The target was a single-strand DNA-binding protein from Pseudonocardiaceae, a family of bacteria; the chain used may be only one domain of it. Proteins of this class coat exposed single-stranded DNA.

Target sequence: MIGNLKIDQRATFAGLVFLSCEAKREMGSDRQATTKDGQLKWEVQVLGAVRNQFGQLSNEVIKVGIVARQNPAEGIAPFTPCELGDFEVGVMEKTKKNPDGTERIVGVTVWFRATEIVLAAGAAGKAA

The binder was a nanobody of 112 residues, numbered here straight along the chain, not by an antibody scheme.

Starting nanobody: EVQLVESGGGLVQAGGSLRLSCVASGITIEDRLLAWYRQPPGNERDWVATIGEDFTGYADSVKGRFTVSRDNAKNTLYLQMNSLEPEDTATYYCWDRKHRIWGQGTLVTVSS

Predicted complex (target, then binder):
Amino acid sequence: MIGNLKIDQRATFAGLVFLSCEAKREMGSDRQATTKDGQLKWEVQVLGAVRNQFGQLSNEVIKVGIVARQNPAEGIAPFTPCELGDFEVGVMEKTKKNPDGTERIVGVTVWFRATEIVLAAGAAGKAA
Amino acid sequence: EVQLVESGGGLVQAGGSLRLSCVASGITIEDRLLAWYRQPPGNERDWVATIGEDFTGYADSVKGRFTVSRDNAKNTLYLQMNSLEPEDTATYYCWDRKHRIWGQGTLVTVSS
């Protein structure tokens, strides 16, 4: 089982911009989800420009989980250029049970994590 | 080597217009994410506008007044600034995310 993989975001994306940040809610609740040690979970959306095998760019919305005590995107306007601190991707197998009780792989689940939103060096990412 | 050179700044009265240019060399700007930032005197650089392949974004303070565009044939990024206000006084920079480089900047001064 492979753990989370580090993303070389400069090699992967021709461009990366912030879109939105929302509190991640617990299922069936208006409460914000937390880690075991009480830190708040956030769902950040970014727009990443990637090249396909034919060299064509496409823009992909990527949902990224960030754990932070306060909103990690406070004051950041949509379409502000950014990077993500410690940007990772996780993969988990989806399984189903066969009639004989054995399991088979039927798919994968993919998720993204980061520790922060990083703006251009020497610049504030706030809407002016 | 990769260079960005801004031009088109100057002194203008409030309500006036200017068009800034950013000529790139050593890279091709087509389809690239590029941005304009500005640094008011004595302050940090603030984001102004972003242009990507099929989108643009603007800081709230400039929406409806500024337009970012590019000319791929001239390898040039533009910022059209209309209805200028004294608060728009700043050194304006273009920025390339991939190489983490800034241009030298071009000064815009808006007098009241």

All the structures described here were computer models, and every effect on binding was a prediction made from those modelled interfaces, not a laboratory measurement.

In the starting model, the nanobody sat on a largely apolar patch of the target, built from strand residues such as G15, V17, L47 and L57, the loop from A77 to C82, and the alanine-rich stretch near the target's C-terminus. From CDR1, L33 packed on the target's G15, V17 and P81, while D31 lay against L57. From CDR2, F55 rested on V17, L47 and F79, T50 hydrogen-bonded through its side chain to the backbone of F79, and D54 hydrogen-bonded to N59. From CDR3, W95 covered P81 and A120, R97 packed on G15, and R100 packed on R10 despite the like charge. The framework residue W47 added contacts with A77, F79, T80 and P81. This was the first working design.

The first variant was D31W, in CDR1. D31 was an acidic residue packed on the target's L57, an apolar side chain, and the replacement put a large aromatic ring in its place. The change was predicted to be damaging, and the working design stayed as it was. The model did not settle on a trustworthy placement for W31, so its new contacts can't be read. Losing the charge beside L57 might have been expected to help, so the likelier problem was the bulk of the indole.

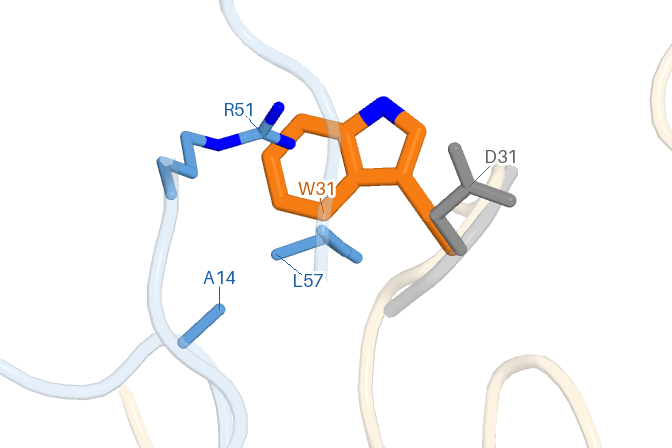
Close-up of D31W, with the old side chain in gray, the new one in orange, and the target's A14, R51 and L57 in blue. Here and below, any dashes link polar atoms that lie close in one sampled model; the text counts only contacts that most of the models share.

Next came A59Y, at the edge of CDR2. A59 had no steady contact with the target, so the tyrosine offered new surface where there had been almost none. The replacement was predicted to be tolerated, with no real change in binding, and it was not carried forward. Y59 did find partners: it packed on the target's K126 and A127 and hydrogen-bonded to the backbone of A127. Nearby, the binder's E44 came to rest on A124 and D46 on K126. The contacts alone don't explain why these additions brought no predicted gain.

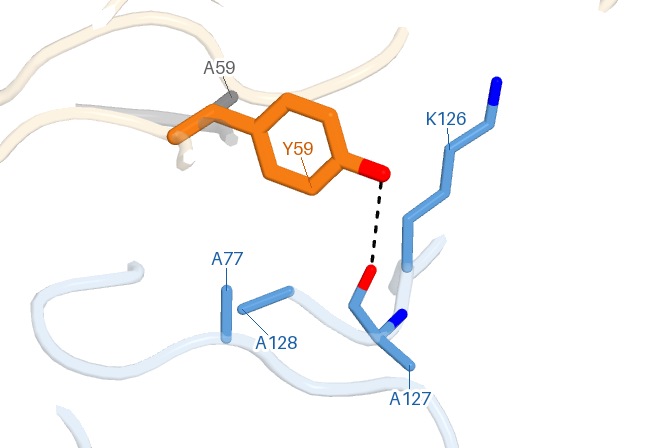
Close-up of A59Y with the target's A77, K126, A127 and A128.

F55H changed the CDR2 phenylalanine that packed on the target's V17, L47 and F79. Histidine keeps an aromatic ring, but a smaller and more polar one. A large predicted loss followed, and F55 was kept. No dependable arrangement of H55 emerged from the model. A polar ring was probably a poor match for the apolar surroundings made by V17, L47 and F79.

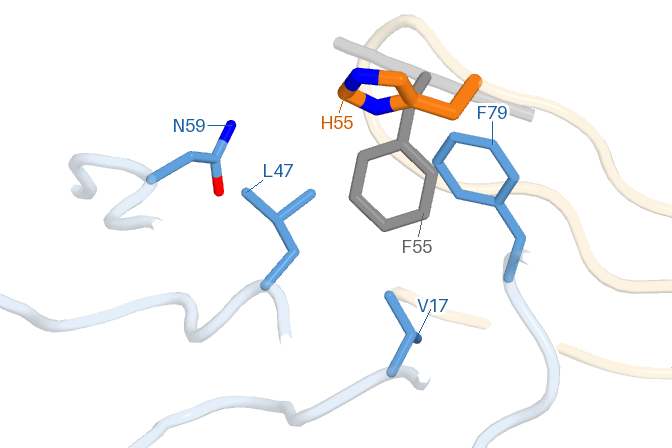
Close-up of F55H with the target's V17, L47, N59 and F79.

In CDR3, W95I replaced the tryptophan that lay across the target's P81 and A120. Isoleucine is also apolar, but it is smaller and has no ring. The variant was predicted to be severely damaging, so W95 remained in the working design. The modelled interface was too uncertain to show what I95 touched. The likely reason was lost size: a branched aliphatic chain can't cover as much of P81 and A120 as an indole can.

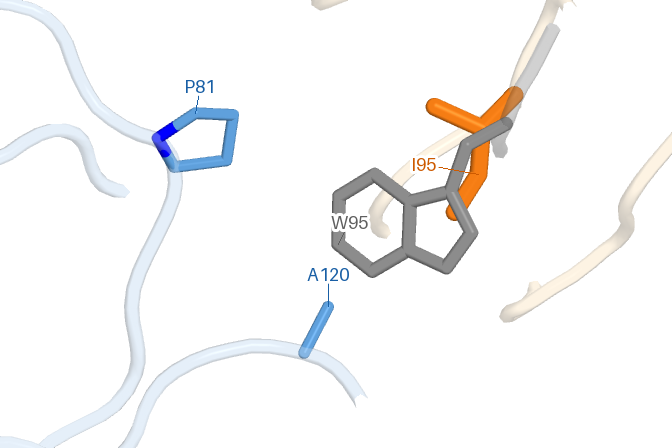
Close-up of W95I with the target's P81 and A120.

G57P moved to a CDR2 glycine that made only slight contact with the target's F79. Glycine gives the backbone unusual freedom, and proline restricts it. The predicted loss was large, and G57 was retained. The model gave no placement for P57 that could be relied on. With so little contact at stake in the original, the harm may have come from the stiffer loop, which also carries F55, more than from any lost touch on F79.

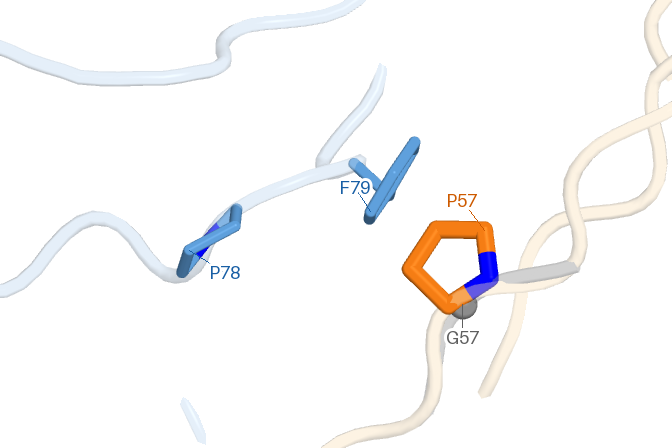
Close-up of G57P, laid onto the earlier design's pose, with the target's P78 and F79.

F55N returned to the phenylalanine on V17, L47 and F79, this time with a short, polar amide. Again the change was predicted to be strongly damaging, and the working design was unchanged. N55 could not be placed with any assurance. Asparagine has neither the ring nor the apolar surface of phenylalanine, which probably left the three target side chains poorly covered.

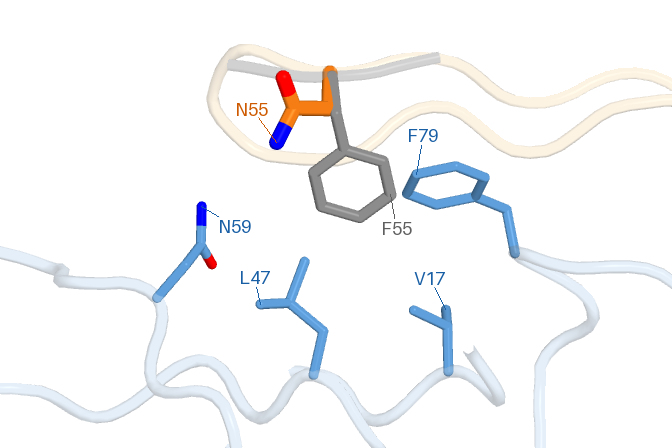
Close-up of F55N, laid onto the earlier design's pose, with the target's V17, L47, N59 and F79.

D31N went back to CDR1, where D31 packed on the target's L57. Asparagine is nearly the same size as aspartate but carries no charge. This replacement was predicted to be advantageous, a plain gain, and N31 entered the working design. Its contact with L57 was actually slighter than before, so better packing was not the explanation. More likely, it cost less to set a neutral side chain beside an apolar one than a charged one. The compact amide also avoided the bulk that tryptophan had brought to the same position.

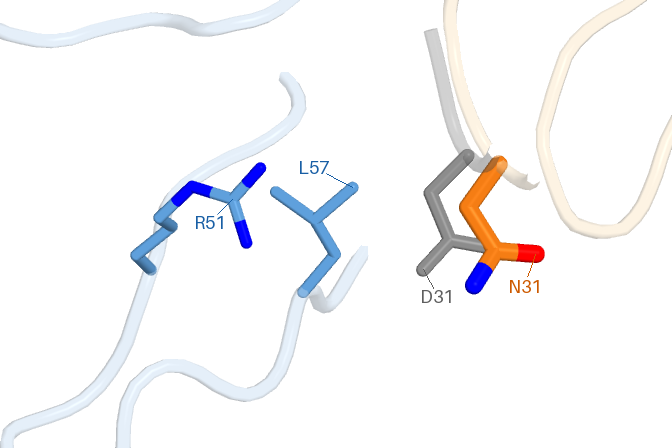
Close-up of D31N with the target's R51 and L57.

With N31 in place, A35L enlarged a small CDR1 side chain that just grazed the target's P81. Leucine is apolar like alanine but considerably bigger. The prediction was a severe loss, and A35 stayed. The model did not commit to a position for L35. Crowding is the simplest inference: the extra volume may have had no room at this spot.

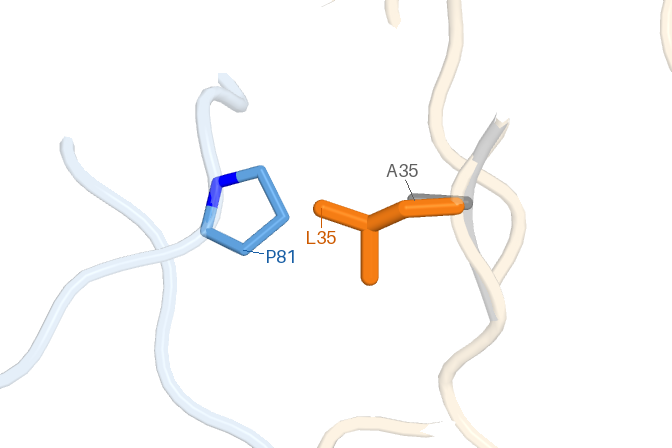
Close-up of A35L, laid onto the earlier design's pose, with the target's P81.

F55Y made a much finer change to the CDR2 residue on V17, L47 and F79, adding a single hydroxyl to the ring. It was predicted to be damaging, though less so than the histidine or asparagine variants, and F55 was kept. Y55 packed on the same three target residues as before, so the contact list does not show the cause. A hydroxyl placed among apolar side chains, without a hydrogen bond to the target, is a plausible source of the loss.

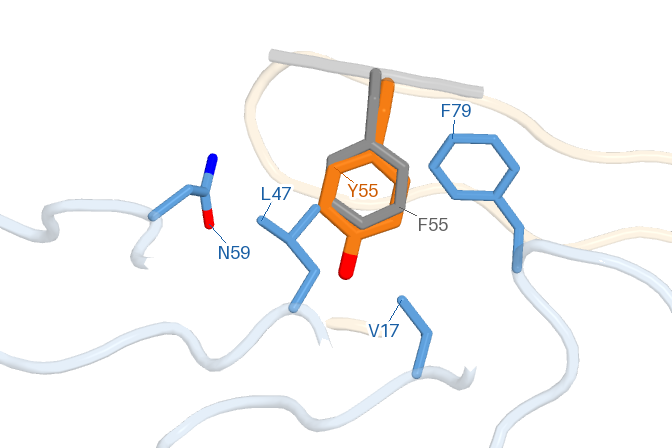
Close-up of F55Y with the target's V17, L47, N59 and F79.

T56L exchanged the next CDR2 residue, a threonine with only marginal contact with the target's F79, for a larger, wholly apolar leucine. A large predicted loss resulted, and T56 was retained. L56 had no steady contact with the target, while elsewhere the binder's R97 formed a salt bridge with E83. That new ionic pair evidently did not rescue the variant, and nothing in the contacts accounts for the size of the drop.

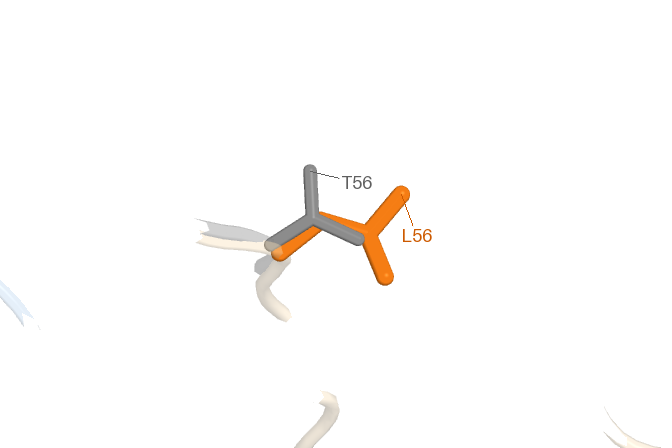
Close-up of T56L, with no target residue close enough to be drawn.

L33R placed a long, positively charged side chain where the CDR1 leucine had packed on the target's G15, V17 and P81. The predicted effect was heavily damaging, and the working design kept L33. No clear position could be assigned to R33. A charge was probably costly in a place where the leucine had been meeting apolar partners.

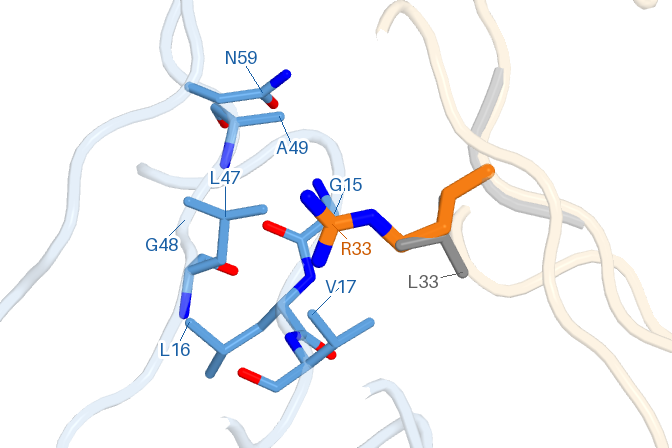
Close-up of L33R, laid onto the earlier design's pose, with the target's G15, L16, V17, L47, G48, A49 and N59.

F55L tested whether an aliphatic side chain could do the work of the phenylalanine on V17, L47 and F79. Leucine keeps the apolar character but gives up the ring. Even so, the loss was predicted to be large, and F55 stayed. The model left the position of L55 unresolved. Since leucine is apolar, polarity can't be blamed here; the missing aromatic ring and its flat surface are the likelier reason.

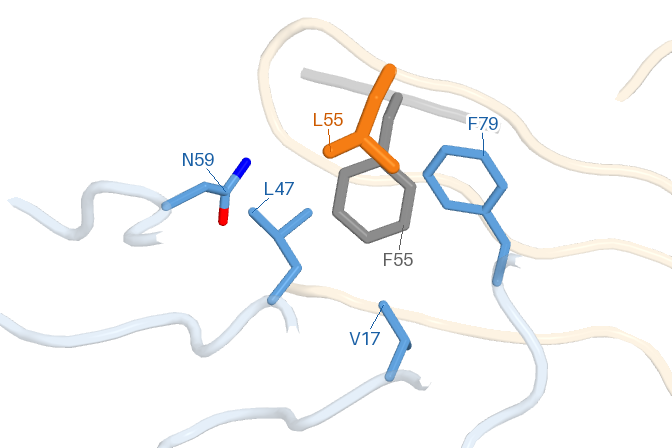
Close-up of F55L with the target's V17, L47, N59 and F79.

E53L turned to another CDR2 position. E53 packed on the target's L57, again setting an acid against an apolar side chain, and the replacement was an apolar leucine. It was predicted to be strongly advantageous, and the working design now carried both N31 and L53. L53 kept the contact with L57 and added packing on S58 and N59, while its backbone hydrogen-bonded to N59. R97 also gained a salt bridge with the target's E83. The leucine's match to L57 is the likeliest source of the gain. The salt bridge is a weaker candidate, since the same pairing had appeared in the failed T56L variant.

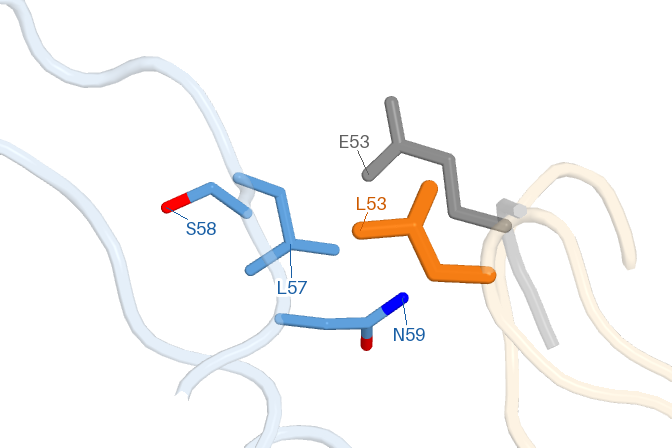
Close-up of E53L with the target's L57, S58 and N59.

F55T put a small, partly polar side chain in place of the phenylalanine packed on V17, L47 and F79. The variant was predicted to be far weaker than the working design, and F55 was kept once more. T55 had no well-defined position in the model. Threonine is too small to cover what the ring had covered, and its hydroxyl adds polarity where little seems welcome.

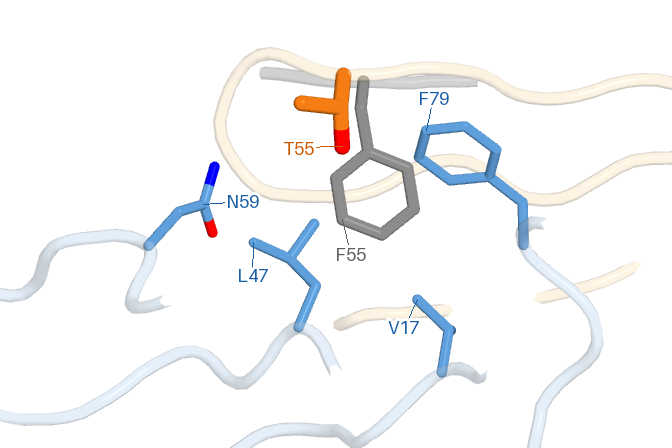
Close-up of F55T with the target's V17, L47, N59 and F79.

R97Q altered a CDR3 residue that had become busy. By now R97 made a salt bridge with the target's E83, hydrogen-bonded through its side chain to the backbone of Q9 and F13, hydrogen-bonded through its own backbone to R10, and packed on G15. Glutamine is shorter and uncharged but still polar. The replacement was predicted to be advantageous, a plain gain, and Q97 joined N31 and L53 in the working design. The salt bridge at this position was gone. Q97 instead packed on L16 and hydrogen-bonded to the backbone of L16 and C82. Around it, the binder's E44 packed on A124, R45 formed a backbone-to-backbone hydrogen bond with A124, and K98 hydrogen-bonded to the backbone of R10. A neutral amide may simply suit this mix of backbone groups and apolar surface better than a full charge, though the contacts gained elsewhere could have contributed.

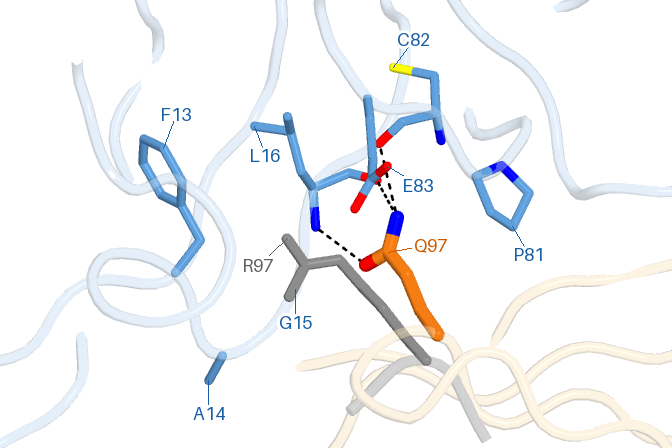
Close-up of R97Q with the target's F13, A14, G15, L16, P81, C82 and E83.

T50E replaced the CDR2 threonine whose side chain hydrogen-bonded to the backbone of the target's F79. Glutamate is longer and negatively charged. The change was predicted to be highly damaging, and T50 was retained. The model could not fix E50 in a believable position. The added length and charge were probably hard to fit where a small hydroxyl had been making a close hydrogen bond.

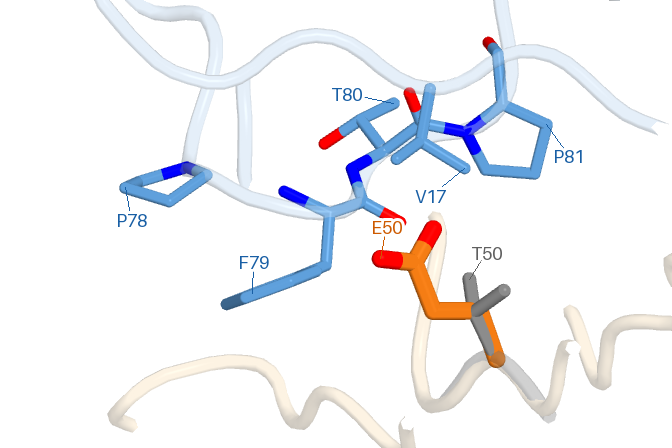
Close-up of T50E, laid onto the earlier design's pose, with the target's V17, P78, F79, T80 and P81.

L53F revisited the new leucine in CDR2, which now packed on the target's A49, L57, S58 and N59 and hydrogen-bonded to N59 through its backbone. Phenylalanine is also apolar, but larger and aromatic. The replacement was predicted to be neutral, neither a clear gain nor a clear loss, and L53 was kept. F53 held on to L57, S58 and the backbone hydrogen bond to N59, but no longer packed on A49 or N59. N31 now packed on L57. Both side chains offered L57 an apolar partner, which probably explains why they came out so close.

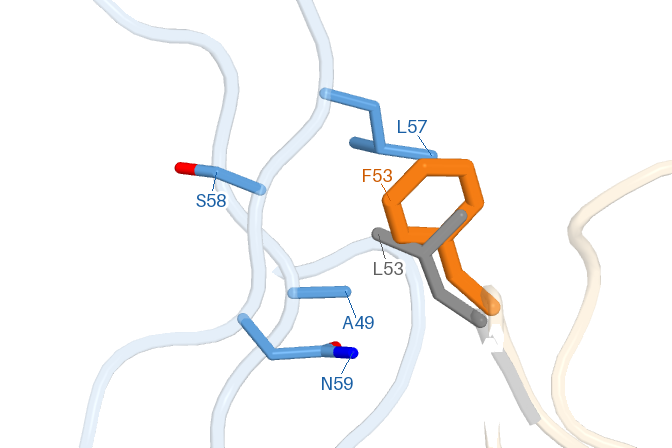
Close-up of L53F with the target's A49, L57, S58 and N59.

Q97I removed the amide that hydrogen-bonded to the backbone of the target's L16 and C82 and packed on L16, putting a branched apolar side chain in its place. The variant was predicted to be damaging, a plain loss, and Q97 remained. I97 packed on P81 instead. The surroundings shifted too: Y37 moved from A123 to A121, L33 lost its contact with P81, and E44 lost A124, while D54 hydrogen-bonded to N59 and K98 packed on A14. Isoleucine's side chain can't hydrogen-bond, so the loss of both links to the target's backbone is the most direct explanation.

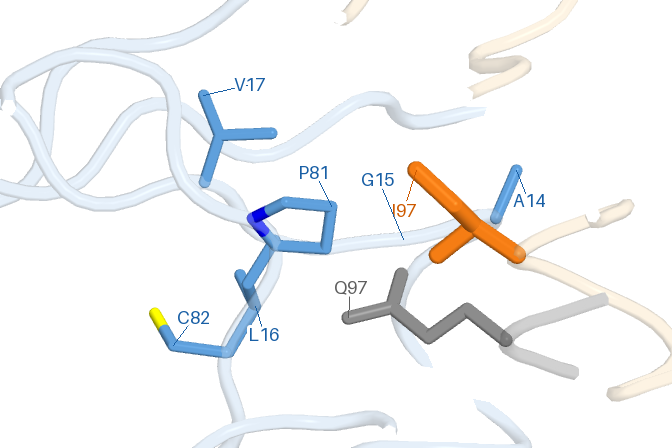
Close-up of Q97I with the target's A14, G15, L16, V17, P81 and C82.

The best design overall was therefore the start with D31N + E53L + R97Q, predicted to bind far better than the starting nanobody.

Final nanobody: EVQLVESGGGLVQAGGSLRLSCVASGITIENRLLAWYRQPPGNERDWVATIGLDFTGYADSVKGRFTVSRDNAKNTLYLQMNSLEPEDTATYYCWDQKHRIWGQGTLVTVSS

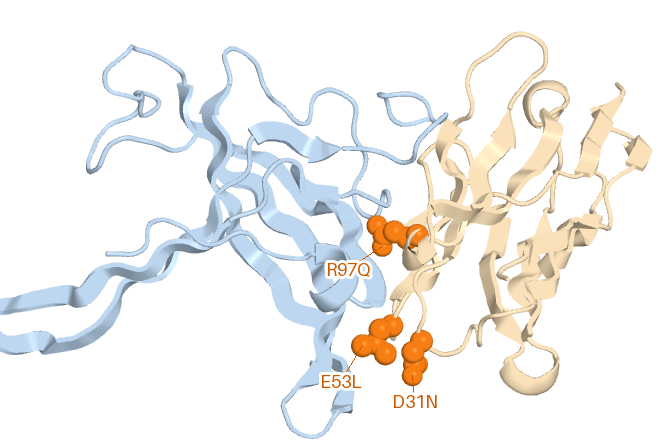
The whole final complex, with the target in pale blue, the binder in pale orange, and the side chains that differ from the start as orange spheres.

Taken together, the predictions favor a binder that meets this target with a mostly apolar, well-shaped surface and places its polar groups where they can reach the target's backbone. F55 was the most thoroughly tested anchor. Over V17, L47 and F79, the predictions favor an unadorned phenyl ring: histidine, asparagine, leucine and threonine all brought large predicted losses, and even tyrosine, with the same contacts, did worse. W95 on P81 and A120 and L33 on G15, V17 and P81 also look worth keeping, as a broad aromatic and an apolar side chain, though each was challenged only once.

Near L57, the predictions disfavor acids. Position 53 wants an apolar side chain, with leucine and phenylalanine about equal, while position 31 did better with a small neutral amide than with either aspartate or bulky tryptophan. At position 97, a neutral side chain able to hydrogen-bond to the backbone of L16 and C82 was favored over both arginine and isoleucine. T50 appears best left small, with its hydrogen bond to the backbone of F79 intact.

Light contact did not mean freedom to change. A35, T56 and G57 hardly touched the target, yet the one replacement tried at each was predicted to be very costly, so added bulk at 35, leucine at 56 and proline at 57 are best avoided. Nor were extra contacts a reliable guide: Y59 gained several without any predicted benefit, and a salt bridge from R97 to E83 appeared in both a strong variant and a poor one.